# Designing an antibody Fv against UPF0102 protein D6706_17615

The target is UPF0102 protein D6706_17615, from Chloroflexota.

Target sequence: MKHLNKRPKKSNKRGHQKKLGAWGESLAATHLKAKGYTILARNWRCAVGEIDLVAQVGETVVFVEVKTRRGRGYGTPEEGITRRKAQQLWQLAEMYLAEHELGDVDWQIDLVAVELDEQGKLLRCEHVPNVVWGW

Starting Fv, numbered sequentially along each chain: VH: QVQLVQSGAEVKKPGASVKVSCKASGYTFTDYYIHWVRQAPGQGLEWMGYIVPLTGTTKYAQNFQDRVTMTRDTSISTAYMELSRLRSDDTAVYYCAREGRYGGRYRGTDYWGQGTTVTVSS VL: DIVMSQSPSSLSASVGDRVTITCKSSQSLLNSLSNINKLAWYQQKPGKSPKLLIYWASTRESGVPDRFSGSGSGTDFTLTISSLQPEDFATYYCQQYKSGYTFGQGTKLEIK

Folding the sequences together gives this model.
Amino acid sequence: MKHLNKRPKKSNKRGHQKKLGAWGESLAATHLKAKGYTILARNWRCAVGEIDLVAQVGETVVFVEVKTRRGRGYGTPEEGITRRKAQQLWQLAEMYLAEHELGDVDWQIDLVAVELDEQGKLLRCEHVPNVVWGW
Amino acid sequence: QVQLVQSGAEVKKPGASVKVSCKASGYTFTDYYIHWVRQAPGQGLEWMGYIVPLTGTTKYAQNFQDRVTMTRDTSISTAYMELSRLRSDDTAVYYCAREGRYGGRYRGTDYWGQGTTVTVSS
Amino acid sequence: DIVMSQSPSSLSASVGDRVTITCKSSQSLLNSLSNINKLAWYQQKPGKSPKLLIYWASTRESGVPDRFSGSGSGTDFTLTISSLQPEDFATYYCQQYKSGYTFGQGTKLEIK
């Protein structure tokens, strides 16, 4: 059995979701820029994982998780980020801050929820500030 | 309950070094910064620096930059502060304190160790 | 570096008095995005570690009696004890954390 072979349908679905996610991240970045944020990084990676967007507004660094969905599929901000994901995002934020020598700035973790229709048109873009507080 | 327990009092001669330990319990050690603050007899509080236990990253107050080293051992939830080339005016109580946070926002230092008296005399 | 000045250096007051301690910074402590002033107040009793009272200029730490309140914004800040109790004998420190971490020189409060 070729254990690494994936069914073509799953490969096509992953490719579509990847393209949708990248489009959602672009929409989120545009939304944040319109609110006066500066985008510092996109898809920043380290050993622990990836941050979708890193932004700045005033003296605050903002780490952004982008959730892209078709139709109305997301709930409250708390329902959009699990405890495990929140812990991962917190670690990613600390890694970014350490690498960029930003240990004593204010920072926060925000959620941007992007809702698209079945044709990929933007239905709404909701920015929820400061969704990870502590655990 | 959150607790920070520091090593015992030290008497040192000028020119020596001292290393103070701070053992944390009751919380996840790598989730919170540890600050070091000292207080000379009859004087106010003086911030020395902090360490980020998750990454080992430090920031030192300018006055201490060339003499202080802050480290940690995450396997035993312990932070350390070492001050070298001691002078008589380094006689003080040395505190470790946990940084309180609300997300990425500092809330002051919410838990303090009991303090470690360091006396520097000939 | 941000310089912090407290006044008065010391004061005496009676149980039941309203006490006001001030703290002034050389630069604004306001973060304009969050609208948070980067200032804390601590209480230290003789021979004890400091205790956090107030953070973000006006938010009481859990377990701190409501007779303690913080106010002010920008460069001028006040700690108020609305009805002084015997256990409030202590030295009080402000701390800025907008840029670095700087304590005021302290205000010693003595109870008559």

All structures and binding outcomes here are predictions from modeled complexes, not measurements.

## 1. What happens when VH Y102L and VH R105Y are made together in CDR-H3?

Prediction: The variant comes out far ahead of the starting Fv and becomes the working design. VH L102 rests against target W133, as the tyrosine did. VH Y105 keeps the arginine's hydrogen bond to target Q108 and adds packing against target D106 and Q108, plausibly through its broad ring.

Elsewhere, VL K38 gains packing against target D106, VH D31 loses its packing against target W135, and VH Y50 loses a hydrogen bond to the target G103 backbone. This variant alone cannot divide the credit between the swaps.

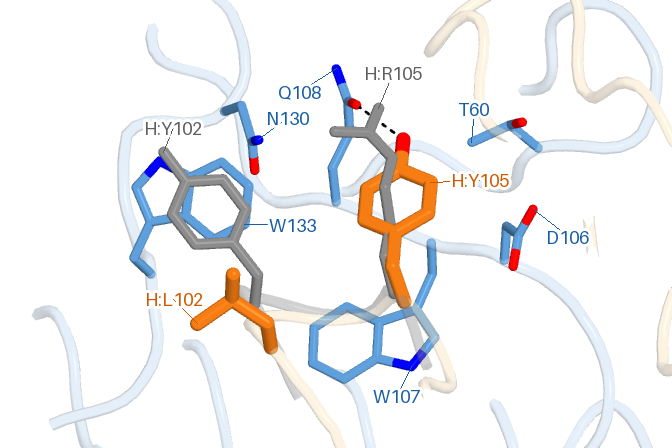
VH Y102L and VH R105Y near target D106, Q108 and W133, with old side chains gray, new ones orange and target residues blue. Only one of the repeated predictions is pictured each time, with dashes for its possible hydrogen bonds; a bond that most other predictions lack is treated as absent in the text.

## 2. How does VH L102Q fare in CDR-H3?

Prediction: It is about level by the score, so leucine stays. Glutamine lies against target W133 just as leucine does. VH G103 gains a backbone hydrogen bond with that tryptophan, while VH Y33 stops packing against target G103. The tryptophan appears to accept either a polar or a nonpolar neighbor.

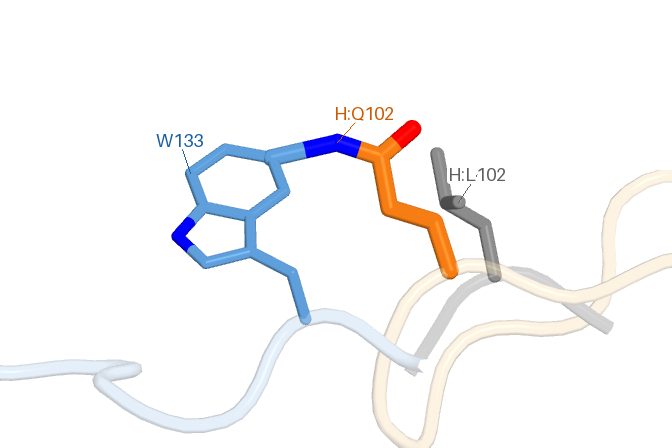
VH L102Q beside target W133.

## 3. What comes of pairing VH R101G in CDR-H3 with VL L33Y in CDR-L1?

Prediction: The pair is far inferior by the score, and neither swap is kept. In the working design, VH R101 leans on target W90 and VL L33 sits against target V57 and T60. The variant cannot be placed reliably on the target, so its contacts are unknown. Glycine removes the side chain that meets W90, and tyrosine may be too large for the leucine's space, but either or both could be responsible.

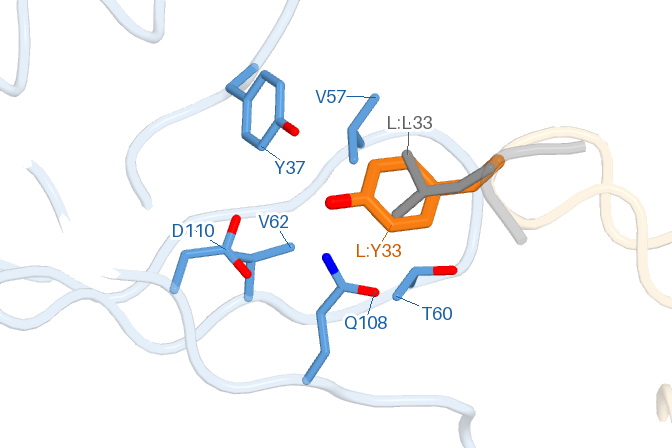
VL L33Y laid onto the earlier design's pose, near target Y37, V57, T60 and Q108.

## 4. What does VH G103W do in CDR-H3?

Prediction: The variant roughly ties with the working design, which keeps its glycine. That glycine only grazes the target around W90, W107 and W133, whereas the new tryptophan settles against target G134. VH Y50 regains its hydrogen bond to the target G103 backbone, but packing is lost between VH Y33 and target G103 and between VL Y101 and target D104. These changes may offset each other.

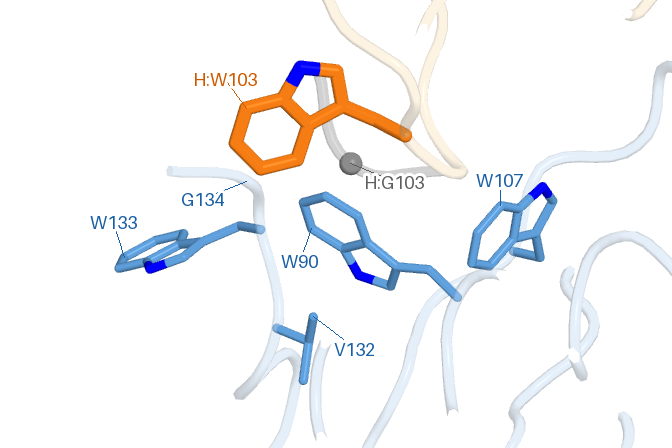
VH G103W among target W90, W107, V132, W133 and G134.

## 5. How does VH D31F in CDR-H1 compare?

Prediction: It comes out about even and is set aside. The aspartate has only glancing contact with target W135, and phenylalanine merely brushes target W90 and W135. An aromatic ring can stack with tryptophan, but this one forms no substantial contact.

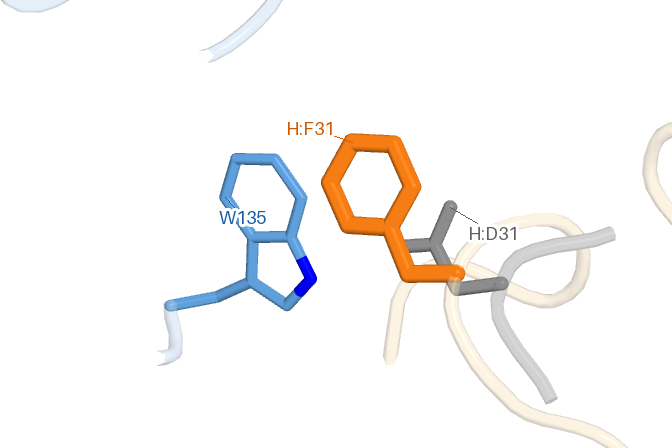
VH D31F beside target W135.

## 6. What is the effect of VL G100S in CDR-L3?

Prediction: Little changes by the score, and glycine remains. Both residues sit at the fringe of target D104. Serine's hydroxyl finds no steady partner on the target, which probably explains the tie.

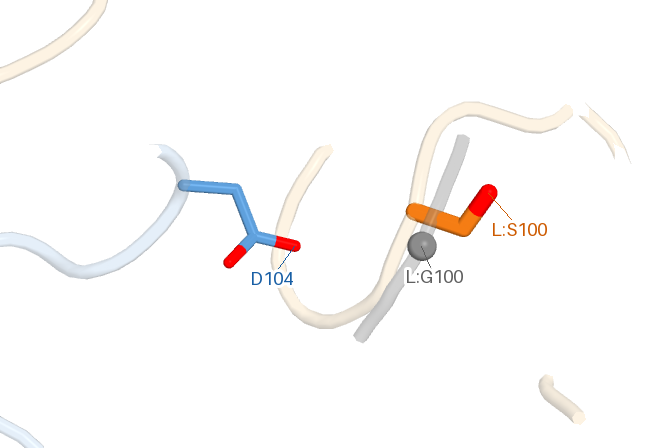
VL G100S beside target D104.

## 7. What about VH D31L in CDR-H1?

Prediction: This swap finishes level with the working design and is not carried forward. Leucine does pack against target W135, which the aspartate only skims. With aspartate, phenylalanine and leucine all faring alike, this contact seems to add little to predicted binding.

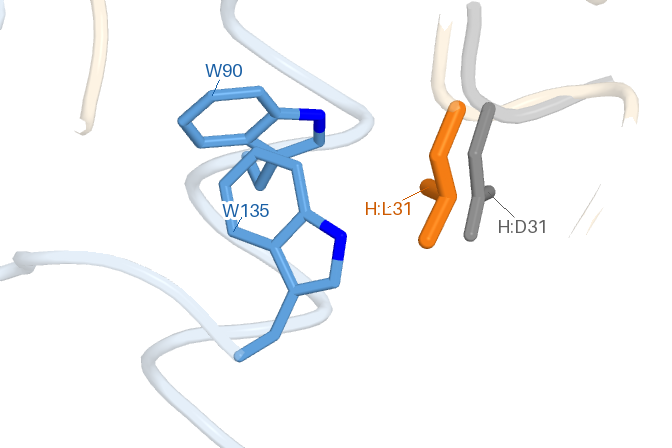
VH D31L near target W90 and W135.

## 8. What happens when VH Y50F removes a hydroxyl from CDR-H2?

Prediction: The variant is neither superior nor inferior by the score, so tyrosine is retained. Either ring lies against target G103 and D104. At this stage the position appears to contribute through its ring, with the hydroxyl dispensable.

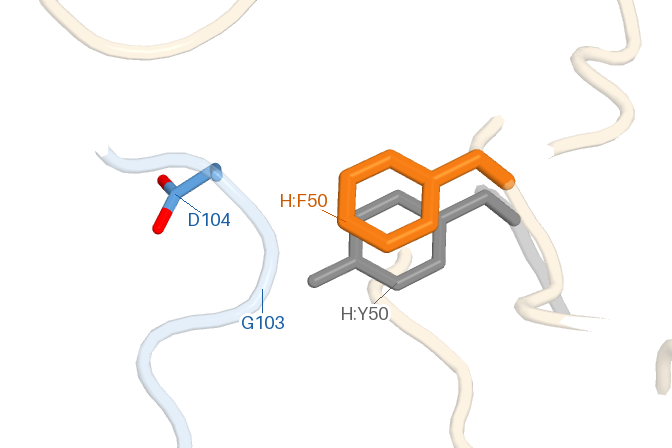
VH Y50F beside target G103 and D104.

## 9. How do VH K59N in CDR-H2 and VL N31A in CDR-L1 fare together?

Prediction: They come out behind, and both are dropped. VH K59 packs against target D104 and forms a salt bridge with it, while the shorter, neutral asparagine hardly reaches it. VL N31 hydrogen-bonds to target T60 and D106, while alanine holds no steady contact. Packing also disappears between VH Y33 and target G103 and between VL K38 and target D106. Taking partners from the target's aspartates is a likely cause, though each swap's share is unknown.

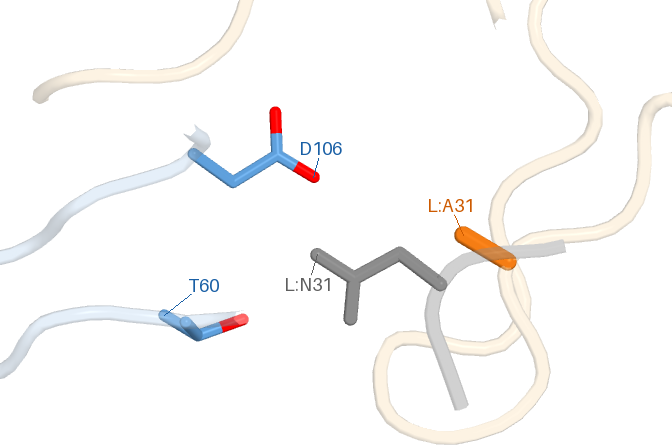
VL N31A near target T60 and D106.

## 10. What does VL L33H do in CDR-L1?

Prediction: Histidine is superior by the score and joins the working design. Like leucine, it sits against target V57 and T60, and elsewhere VH G103 gains a backbone hydrogen bond with target W133. That bond also appears in variant 2 without a net benefit, so the contacts do not fully explain the gain. A compact ring with polar nitrogens may suit this partly polar patch.

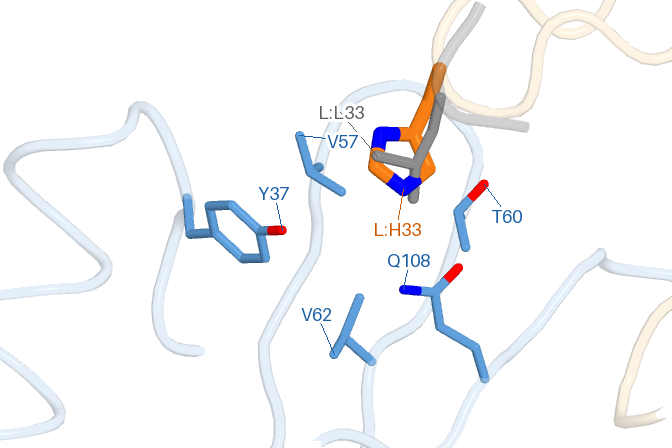
VL L33H among target Y37, V57, T60, V62 and Q108.

## 11. What if VH Y105R restores the starting arginine in CDR-H3?

Prediction: The variant falls behind, so tyrosine stays. Arginine still packs against target D106 and hydrogen-bonds to target Q108, but it lacks the ring's packing against Q108. VL K38 no longer packs against target D106, and the backbone bond between VH G103 and target W133 is lost. This isolated reversal suggests that VH R105Y supplies at least part of the gain in variant 1.

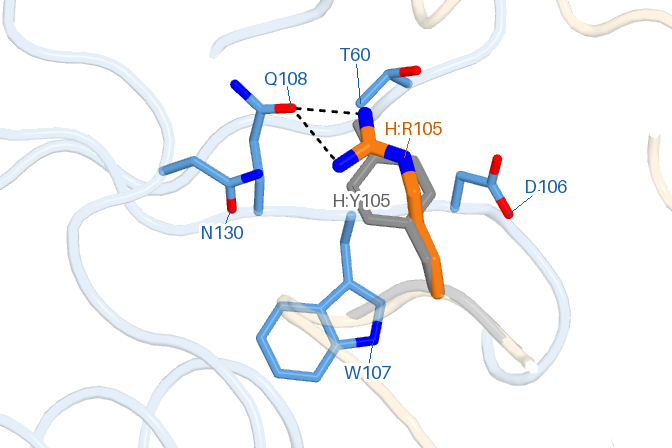
VH Y105R near target D106, W107 and Q108.

## 12. How does VH Y105S compare at the same position?

Prediction: By the score, serine is far inferior, and it is discarded. It makes only faint contact with target D106 and W107, giving up both tyrosine's packing and its hydrogen bond to target Q108. The same VH G103 and VL K38 contacts vanish as with arginine. A hydroxyl apparently needs the reach and surface of the ring to be useful here.

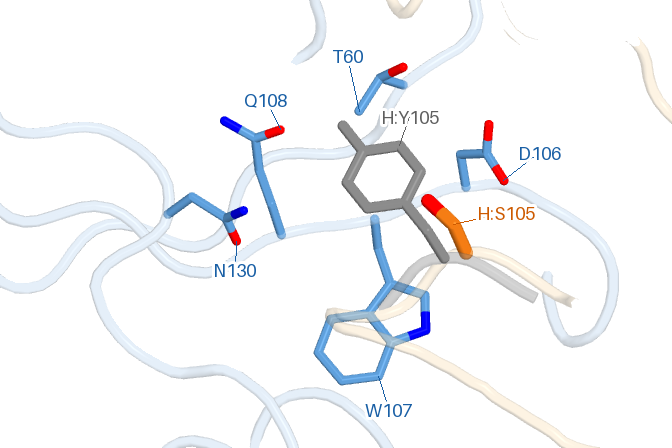
VH Y105S near target D106, W107 and Q108.

## 13. What comes of combining VH G104N in CDR-H3 with VL Y101M in CDR-L3?

Prediction: The combination lands far behind and is not adopted. In the working design, VH G104 forms a backbone-to-backbone hydrogen bond with W107 in a target strand, and VL Y101 rests on target D104. No dependable arrangement of the variant's complex emerges. A side chain at VH 104 might obstruct the close approach of the backbones, but losing the VL ring could also matter.

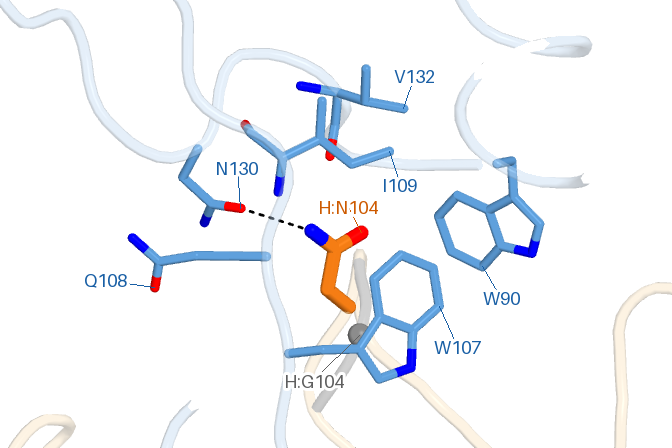
VH G104N among target W90, W107, Q108 and I109.

## 14. What is the effect of VH Y106P in CDR-H3?

Prediction: The result is close to a draw, leaving the working design unchanged. Tyrosine and proline each have only marginal contact with target D106. Elsewhere, VH T57 gains packing against target A98 and the VL G100 backbone hydrogen-bonds to target D104, with no clear benefit. The tyrosine ring seems to do little here.

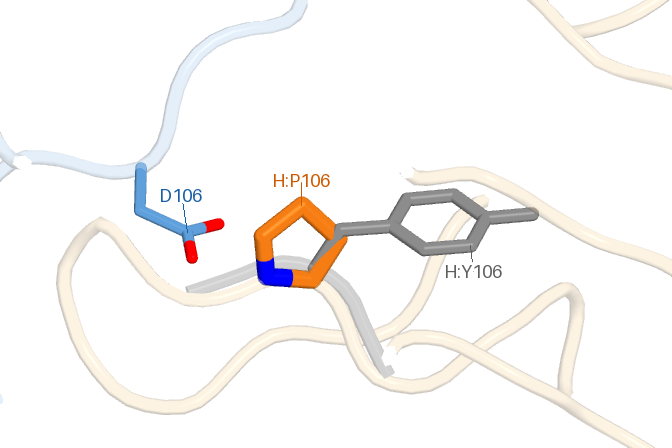
VH Y106P beside target D106.

## 15. How does VH Y105Q fare in CDR-H3?

Prediction: Glutamine comes out behind by a wide margin, and tyrosine is kept. It still packs against target D106, but it hydrogen-bonds to the target W107 backbone and loses both the bond and the packing with target Q108. VL K38 also loses its packing against target D106. Engagement of Q108 may explain the whole series: tyrosine packs and bonds there, arginine only bonds, and serine and glutamine do neither.

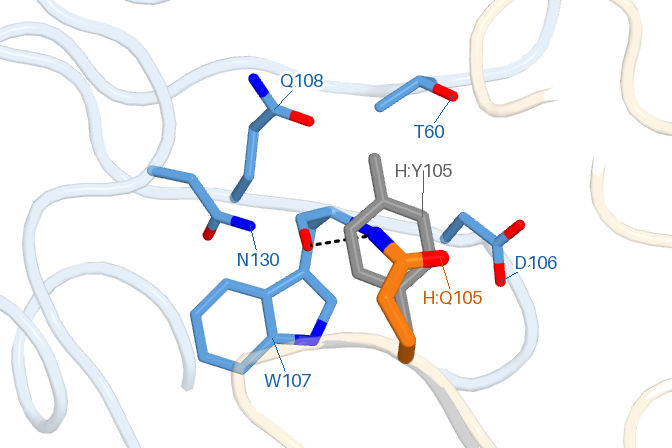
VH Y105Q near target D106, W107 and Q108.

## 16. What does VH Y106K do in CDR-H3?

Prediction: This variant comes out ahead and becomes the working design. Where tyrosine only grazes target D106, lysine lies along target D104, hydrogen-bonds to the target G103 backbone and uses its own backbone to bond with target D106. A long, flexible, positive side chain plausibly suits this acidic loop, although no salt bridge is modeled for it.

The VH T57 and VL G100 contacts from variant 14 return. Since they bring no clear benefit with proline, lysine's own contacts are the likelier source of the gain.

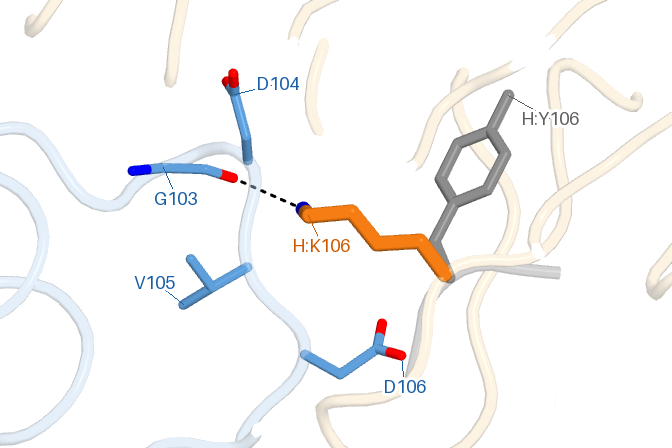
VH Y106K beside target G103, D104, V105 and D106.

## 17. What happens with VL K98Y in CDR-L3?

Prediction: The two designs are about equal by the score, so lysine remains. Tyrosine preserves the packing against target E59 but gives up the salt bridge. That charge pair may be worth little, or the ring's contact may compensate for it.

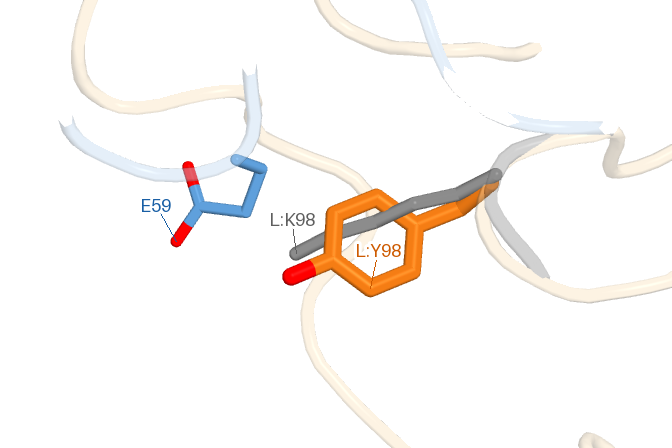
VL K98Y beside target E59.

## Which design comes out ahead overall?

The design from variant 16 is far superior to the starting Fv by the score, and its interface is predicted with confidence. It carries VH Y102L, VH R105Y, VH Y106K and VL L33H.

Final sequence: VH: QVQLVQSGAEVKKPGASVKVSCKASGYTFTDYYIHWVRQAPGQGLEWMGYIVPLTGTTKYAQNFQDRVTMTRDTSISTAYMELSRLRSDDTAVYYCAREGRLGGYKRGTDYWGQGTTVTVSS VL: DIVMSQSPSSLSASVGDRVTITCKSSQSLLNSHSNINKLAWYQQKPGKSPKLLIYWASTRESGVPDRFSGSGSGTDFTLTISSLQPEDFATYYCQQYKSGYTFGQGTKLEIK

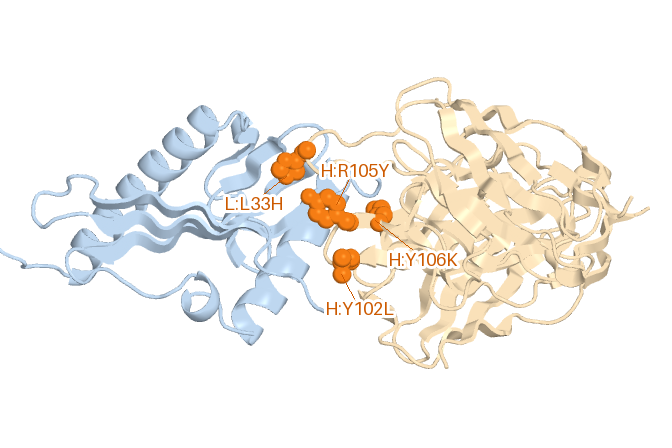
The whole final complex, with the target pale blue, the binder pale orange and side chains that differ from the start as orange spheres.

## What does this target want from a binder?

The predictions favor a binder that engages the target's loop and strand from G103 to Q108. The clearest preference is for tyrosine at VH 105, covering target D106 and Q108 and hydrogen-bonding to Q108. Lysine is favored at VH 106, against the acidic loop, while VH G104 pairs its backbone with target W107. Histidine is favored at VL 33, where it meets target V57 and T60 and, in the final model, also hydrogen-bonds to target Q108.

The favored design surrounds the target's aspartates with positive and polar partners: VH K59 at D104, and VL K38 and VL N31 at D106. Either tyrosine or phenylalanine serves at VH 50. VH R101 meets target W90, and VH Y33, L54, T55 and T57 line the target helix from Q91 to A98, though no swap tests these helix-lining positions. VH 31, 102 and 103 and VL 98 and 100 tolerate the single swaps tried without improving.

The predictions argue against arginine at VH 105, and more strongly against serine or glutamine. They also disfavor VH K59N with VL N31A, and strongly disfavor VH R101G with VL L33Y and VH G104N with VL Y101M, although those warnings apply to the pairs rather than to either member alone.